Biochemist: Which surface of the target does this minibinder cover?

Structural biologist: A mostly helical face of a bacterial IrrE N-terminal-like domain-containing protein, where exposed aromatic rings lie among charged side chains. The structures and binding effects we discuss are computed predictions, not experimental measurements.

Biochemist: The target sequence is MTTTIRDVPYLDKKRIEFNAQVLLDEFQQRHRVLDGPPVPVETVLELHLGLHLAITDLRAEFGSDDVIGAINVNTKEVFVDEHLDPTTHGDLEGRYHFTLAHEIGHWQLHRRYVGHFADAAARGKRRRPKAAYLCRSGDAKLRIEWQADYFAACLLMPRPLVYRAWKRKFGANPLTEWHLAEKREELLQSEIARRAMTPTDAAEEAILVWEGAILPLAEQFRVSPIAMRIRLEELKLLVR

The starting binder is MLTPKEVLEIYKSVGKSFKKLLEKIAEEYGIDPEEVDERLLDLIFIVADIKDGEGFQREKREKELEEILKSLEER

Co-folded model of the target and the binder:
């Protein structure tokens, strides 16, 4: 039996972002004010939402290299694959936080729709299907995975906090490639060295320059430079 | 009908609650808050950007807020 989630409504970006902001509003009213980044995603997950976090060998459990996070909506368990454990892989902290936020997205947006098919499948068989699991993988082609990714970006990088941090670092204006021209080579070489990689074309070089320029902002929010760049482009603070 | 200053005061008075702000503005303009109107969503994001973004592009945001409020009067 394959798990299907056929009744999930279409959610556009504004609706997803609104849901993420409401969650942060509820967290702040119940627990504490967020006076700046980072967003305490573990606290939101465990204290506010009452979900149970476990780090385990998910790739072995699901038999797939693509599964790095999962949530069981019935038991309220969130799983993160052990290769992302920040106590042993500190350089993956941003990916760890994004995985947690992604599973919160499934909890907030999708949990109502997970169980609809389990009862029908279970009637004909003795084994219980694993319909209650939603898994995060590298396949962002699924609509619910795209929705959870966008939710995660909005939760970890809330618009008001990003604008405030941007103003403090860069002022009131967006950045364009022209603004980075003077430091372009310095940023590029620094990112090549930091990542131990060589870009293959001009588009990849430009991405490294942009991500190098906003690295301090990504560190403040404890997200990857890639996640921060995409968010800043969405907010029209980086104009390519 | 509300001015941008009045909307910002309402946000403050409801303890910066997005849901309560949405409900108050919807009531003022006769909009069903259960039908999440995109203009109300835009309004709430702009208000939060002004108050919680510590004045990032404040003149631009206040002009946008004024435009949305005018659009809510047109039914």
């Amino acid at each position: 039996m394959t798990t299907t989630i056929r009744d999930v409504p279409y959610l556009d970006k504004k609706r997803i972002e609104f849901n993420a902001q409401v969650l942060l509003d509820e967290f702040q009213q119940r627990h504490r004010v967020l006076d700046g980044p980072p967003v305490p995603v573990e606290t939101v997950l465990e204290l506010h939402l009452g979900l149970h976090l476990a780090i385990t060998d998910l790739r072995a459990e699901f038999g797939s290299d693509d599964v790095i996070g999962a949530i069981n909506v019935n038991t309220k368990e969130v799983f993160v694959d052990e290769h992302l454990d920040p106590t042993t892989h500190g350089d993956l902290e941003g990916r760890y936080h994004f995985t947690l936020a992604h599973e919160i997205g499934h909890w907030q947006l999708h949990r109502r729709y997970v169980g609809h098919f389990a009862d029908a499948a279970a009637r004909g068989k003795r084994r219980r299907p694993k319909a209650a699991y939603l898994c995060r993988s590298g396949d962002a082609k699924l609509r619910i995975e795209w929705q959870a990714d966008y939710f995660a970006a909005c939760l970890l990088m809330p618009r008001p906090l990003v604008y405030r941090a941007w103003k403090r670092k860069f002022g009131a204006n967006p950045l364009t490639e022209w603004h980075l021209a003077e430091k372009r080579e310095e940023l590029l070489q620094s990112e090549i060295a930091r990542r131990a990689m060589t870009p293959t074309d001009a588009a990849e070089e430009a991405i490294l320059v942009w991500e190098g320029a906003i690295l301090p902002l990504a560190e403040q929010f404890r997200v990857s430079p890639i996640a921060m760049r995409i968010r800043l482009e969405e907010l029209k603070l980086l104009v390519r | 009908m509300l001015t941008p200053k009045e909307v910002l005061e309402i946000y403050k008075s409801v303890g910066k609650s997005f849901k309560k702000l949405l409900e108050k503005i919807a009531e003022e303009y006769g909009i069903d808050p259960e039908e999440v109107d995109e203009r109300l969503l835009d309004l709430i994001f702009i208000v939060a950007d002004i108050k919680d973004g510590e004045g990032f592009q404040r003149e631009k945001r206040e002009k946008e807020l004024e435009e949305i409020l005018k659009s809510l009067e047109e039914r």

Each trial edits the parent, meaning the best design so far. What happens with E38M, F45L and F56E?

Structural biologist: Predicted affinity decreases sharply, and no reliable binding arrangement emerges. In the parent, E38 forms a salt bridge with target K14, F45 rests against target E17, F18 and R159, and F56 nestles by target Y163 and W166. Losing a charge pair and both rings may be too much, but their shares can't be separated.

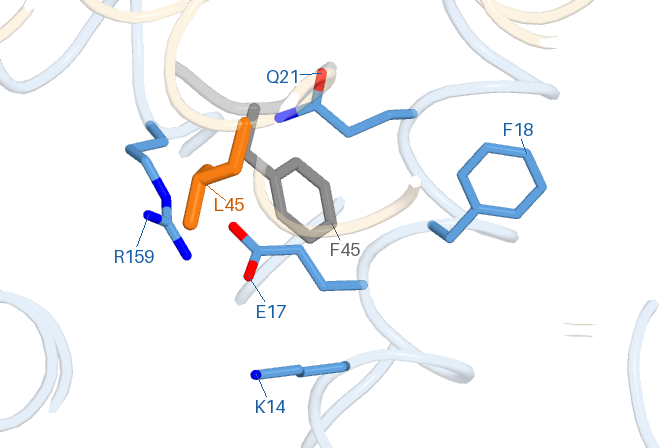
F45L laid onto the parent's pose near target K14, F18 and R159, with the old side chain gray, the new one orange and target residues blue. Only one of the repeated predictions is pictured each time, with dashes for its possible hydrogen bonds; some don't hold up in repeat predictions, and the text doesn't count them.

Biochemist: And D52R with E54R?

Structural biologist: Again, a large decrease in predicted affinity, with no dependable pose. The binder's D52 touches target P160, and its E54 pairs with target R164 and R168. Putting arginines by that positive patch plausibly replaces attraction with repulsion.

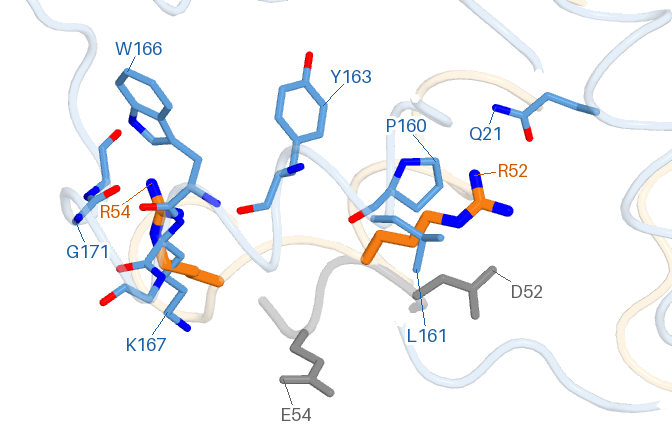
D52R and E54R laid onto the parent's pose near target P160, Y163, K167 and R168.

Biochemist: What about I44V and F45L?

Structural biologist: Predicted affinity decreases. The binder's I44 only grazes target F18, and valine makes no lasting contact. Leucine at 45 reaches target K14 but loses target F18, so the cost may lie in poorer coverage of that ring. Farther off, binder E54 lets go of target R164.

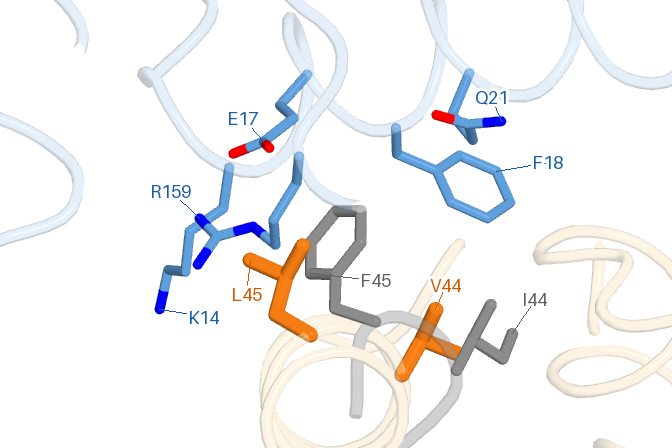
F45L and I44V with target K14, E17, F18 and R159.

Biochemist: Suppose both rings gain a hydroxyl, with F18Y and F45Y.

Structural biologist: That pair decreases predicted affinity. Binder Y18 still lies against target F18 and Q21, adding a backbone hydrogen bond to target D25. Binder Y45 hydrogen-bonds to the target backbone but stops packing against target F18. The new bonds may not repay that loss.

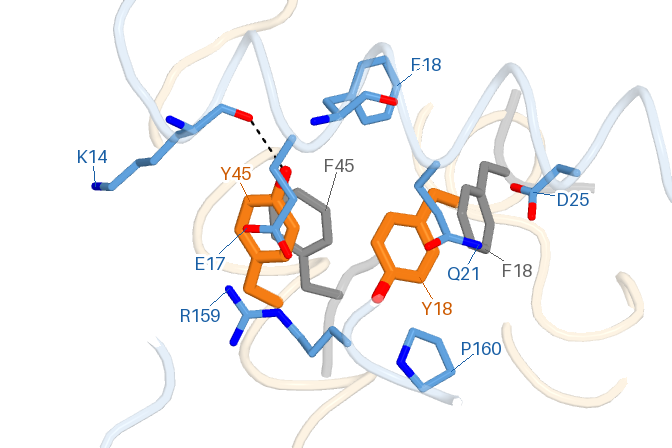
F45Y and F18Y with target K14, F18, Q21 and D25.

Biochemist: How do F45M and F56I fare?

Structural biologist: Predicted affinity decreases steeply. Methionine keeps the phenylalanine's partners and adds target Q21. Isoleucine retains target Y163, W166 and A172 but misses K167 and L237, while binder E54 loses its bridge to target R164. The loop's looser fit in this parent may be responsible, though neither edit is isolated.

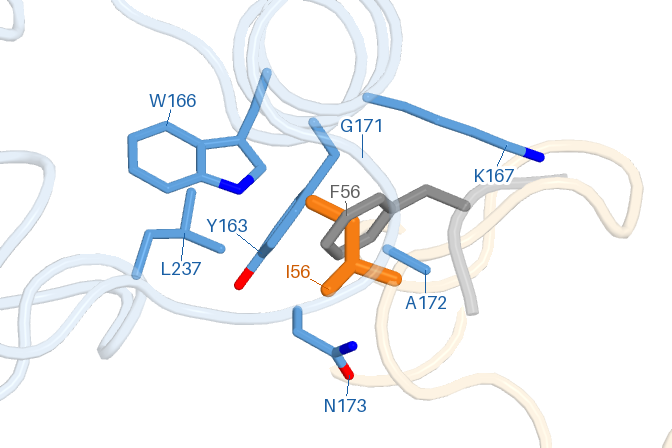
F56I with target Y163, W166, K167, A172 and L237.

Biochemist: What do E54K and F56Y do to that loop?

Structural biologist: They bring a large decrease in predicted affinity, and the binder shifts. Its K54 gives up the bridges to target R164 and R168, instead touching target Y163 and bonding to the backbone of target L235. Its Y56 leaves the site by target W166 for P174. Binder Q57 and R61 also lose hydrogen bonds.

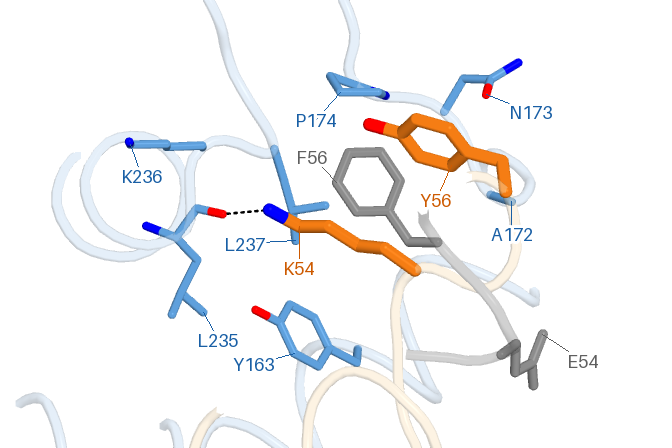
F56Y and E54K with target Y163, P174 and L235, the parent laid onto the new pose.

Biochemist: And D52E, E54R and F56H together?

Structural biologist: Predicted affinity is essentially unchanged, so the starting design remains the parent. The binder shifts similarly: its R54 only brushes the target, and its H56 moves to target P174. But the longer E52 keeps target P160, adds Y163 and pairs with R164, which may compensate. A positive charge at 54 is evidently tolerable in some settings.

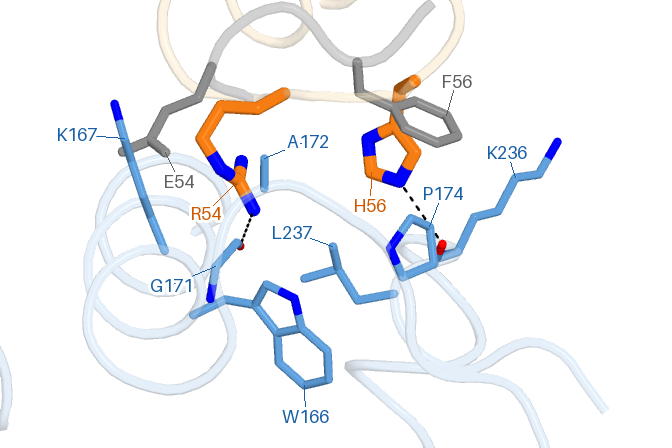
E54R and F56H with target W166, A172, P174 and L237, the parent laid onto the new pose.

Biochemist: What comes of S17A and R61L?

Structural biologist: A marked decrease in predicted affinity, without a credible pose. The binder's S17 merely skims target D25 and Q29, whereas its R61 packs against and hydrogen-bonds to target Y163. Leucine cannot make that bond, so R61L is the likelier cause.

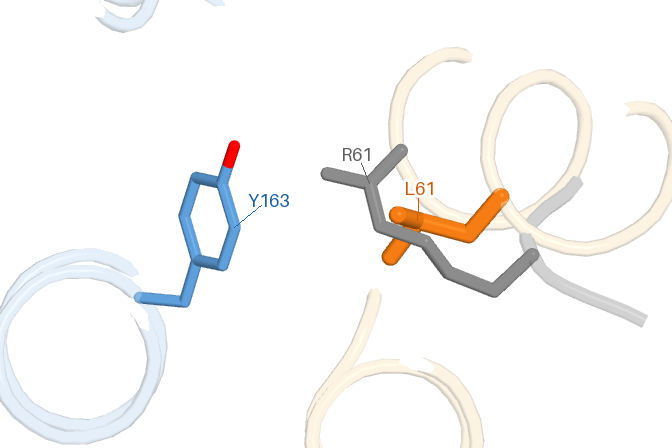
R61L laid onto the parent's pose beside target Y163.

Biochemist: How about A48I and D52F?

Structural biologist: Predicted affinity increases, and this becomes the parent. Alanine hardly reaches target P160, but isoleucine packs against both it and target R159. Phenylalanine at 52 spans target P160 and Y163. Larger nonpolar side chains probably suit the exposed proline and tyrosine rings. Binder D49 also gains a hydrogen bond to target Y163, although binder E54 loses target R164.

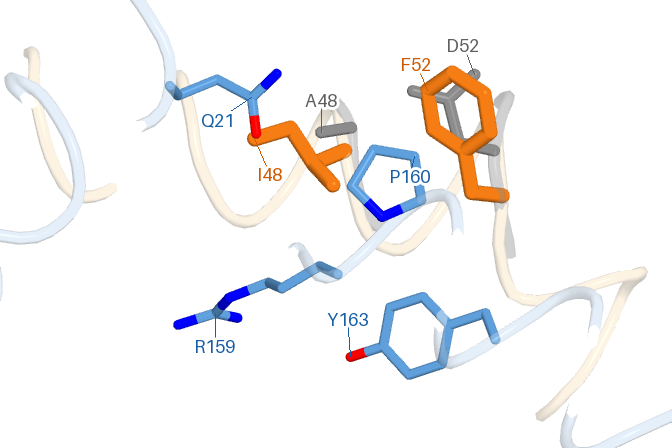
D52F and A48I with target R159, P160 and Y163, the parent laid onto the new pose.

Biochemist: On that parent, what about L22R, F45Y and F56L?

Structural biologist: Predicted affinity decreases greatly, and the placement is uncertain. The parent's L22 and F45 both contact target F18, while its F56 now rests on target P174. Adding a charge and a hydroxyl around target F18 may spoil its nonpolar surroundings.

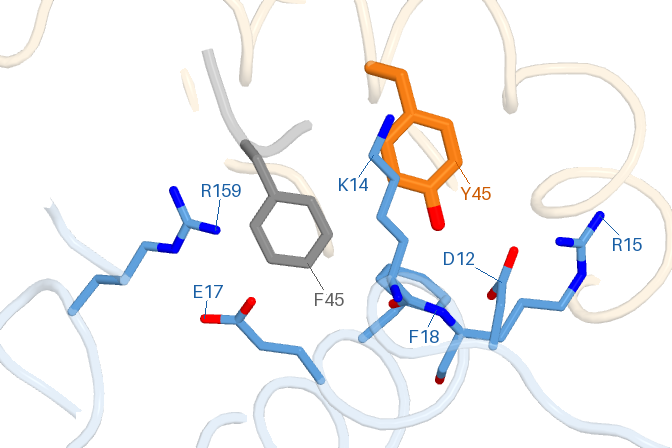
F45Y laid onto the parent's pose near target K14, E17, F18 and R159.

Biochemist: And K51Y with F56I?

Structural biologist: These increase predicted affinity, and both carry forward. Binder position 51 has no persistent target contact before or after. Isoleucine at 56 keeps target P174 and adds Y163 and A172, and binder R61 regains its bond to target Y163. F56I was part of a losing pair earlier, so its value may depend on the loop's position and the accompanying edits.

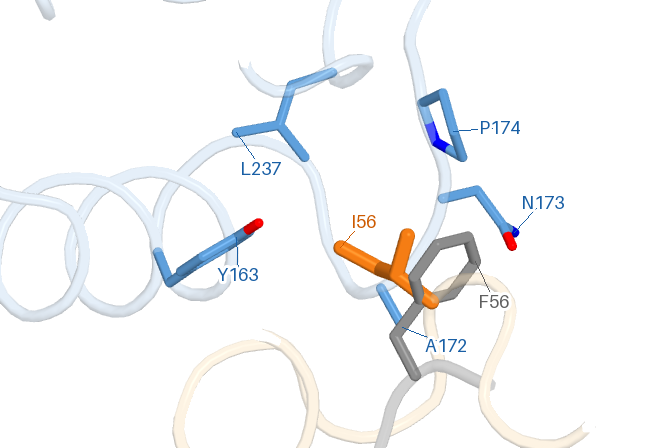
F56I with target Y163, A172, P174 and L237.

Biochemist: What follows from L22V and D49N?

Structural biologist: Predicted affinity decreases substantially, leaving no trustworthy pose. The parent's D49 forms a salt bridge with target R159 and a hydrogen bond to target Y163; asparagine has a similar shape but no charge. Valine at 22 may also fall short of target F18. Either could matter.

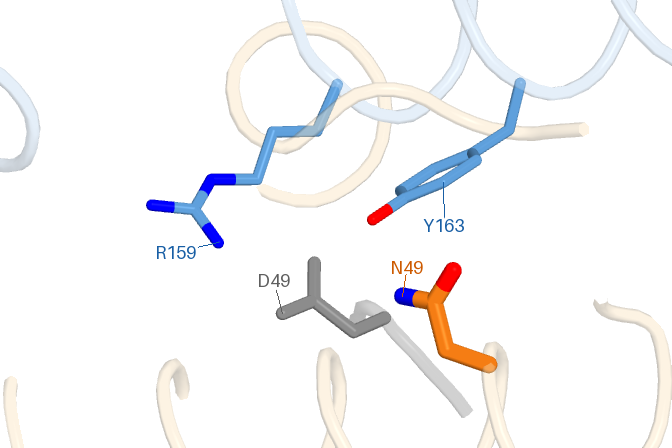
D49N laid onto the parent's pose near target R159 and Y163.

Biochemist: What about D49F and E54D?

Structural biologist: The decrease in predicted affinity is large, and the complex is again poorly defined. Phenylalanine can make neither of binder D49's polar bonds. Binder E54 now pairs with target K167, and aspartate keeps the charge with less reach. Both trials removing the acid at 49 suggest it matters, though neither isolates it.

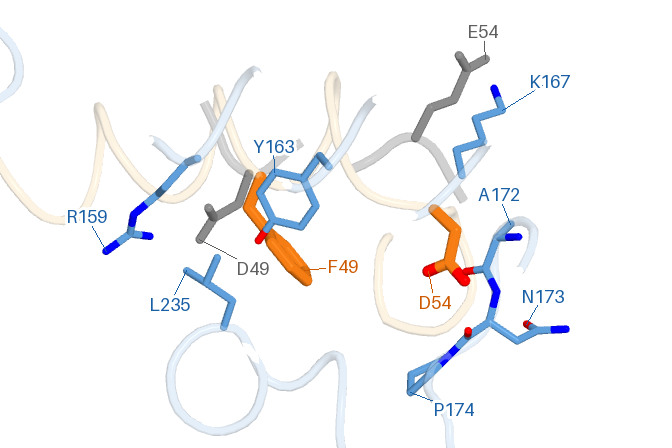
D49F and E54D laid onto the parent's pose near target R159, Y163 and K167.

Biochemist: And D42Q with I56R?

Structural biologist: Predicted affinity decreases heavily, with no convincing pose. Glutamine cannot keep binder D42's salt bridge to target K14. Arginine brings charge where binder I56 meets target Y163, A172 and P174, probably a poor match for that largely nonpolar patch.

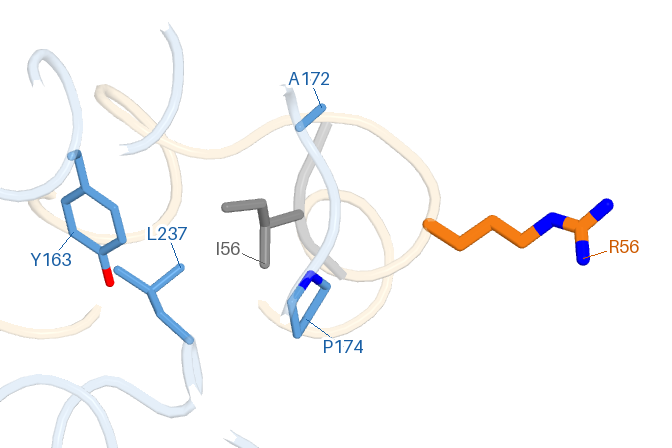
I56R laid onto the parent's pose near target Y163, A172 and P174.

Biochemist: How do S17N, I44V and F52Y turn out?

Structural biologist: There is an increase in predicted affinity, and all three join the parent. Binder N17 loses serine's hydrogen bond to target D25, position 44 stays clear of the target, and tyrosine at 52 covers target P160 and Y163 as phenylalanine does. Binder I56 trades target Y163 for L237. These contacts don't explain the gain.

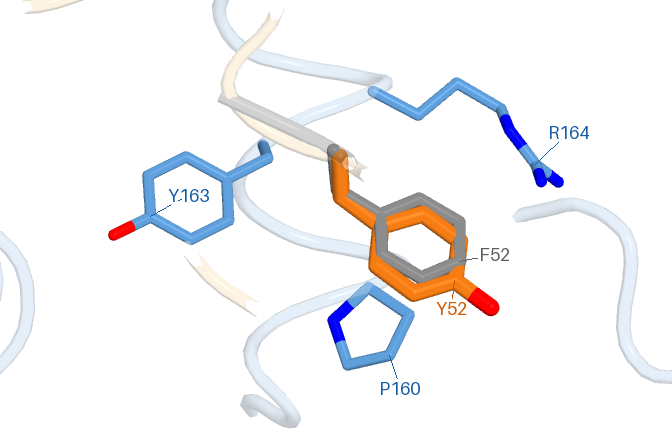
F52Y with target P160, Y163 and R164.

Biochemist: What about F18Y, L41Y and F45M?

Structural biologist: Predicted affinity holds about level, so the parent stays. Each keeps its predecessor's partners: binder Y18 meets target F18, Q21 and D25, binder Y41 meets target R15 and F18, and binder M45 meets target K14, E17, F18 and R159. Small gains and losses elsewhere may cancel. Here, position 45 seems able to do without a ring.

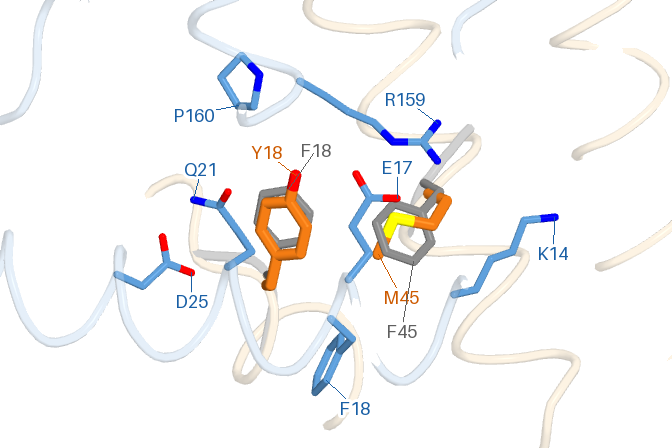
F45M and F18Y with target K14, F18, Q21 and R159.

Biochemist: Which design is best overall?

Structural biologist: The one carrying S17N, I44V, A48I, K51Y, D52Y and F56I. Its interface is confidently modelled, and its predicted affinity is far above the start.

Its sequence is MLTPKEVLEIYKSVGKNFKKLLEKIAEEYGIDPEEVDERLLDLVFIVIDIYYGEGIQREKREKELEEILKSLEER

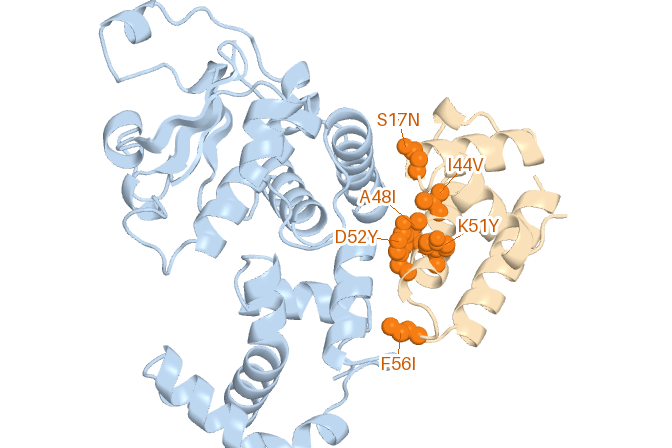
The final complex, with the target pale blue, the binder pale orange and side chains that differ from the start as orange spheres.

Biochemist: So what does this target want from a binder?

Structural biologist: The predictions favor nonpolar cover for its exposed rings, bordered by acids. Binder F18, L22, L41 and F45 surround target F18, with methionine at 45 and tyrosines at 18 and 41 tolerated together. Target P160 and Y163 suit a bulky aliphatic residue at binder 48 and an aromatic at 52, while binder I56 fits target A172, P174 and L237.

Among charged residues, they favor binder E38 and D42 for target K14, binder D49 for target R159 and Y163, binder E54 for target K167, and binder R61 for its bond to target Y163. Since the edits come in groups, the cautions are inferences: avoid neutralizing 42 or 49, putting leucine or tyrosine at 45, introducing charge at 22 or 56, or placing arginines at both 52 and 54.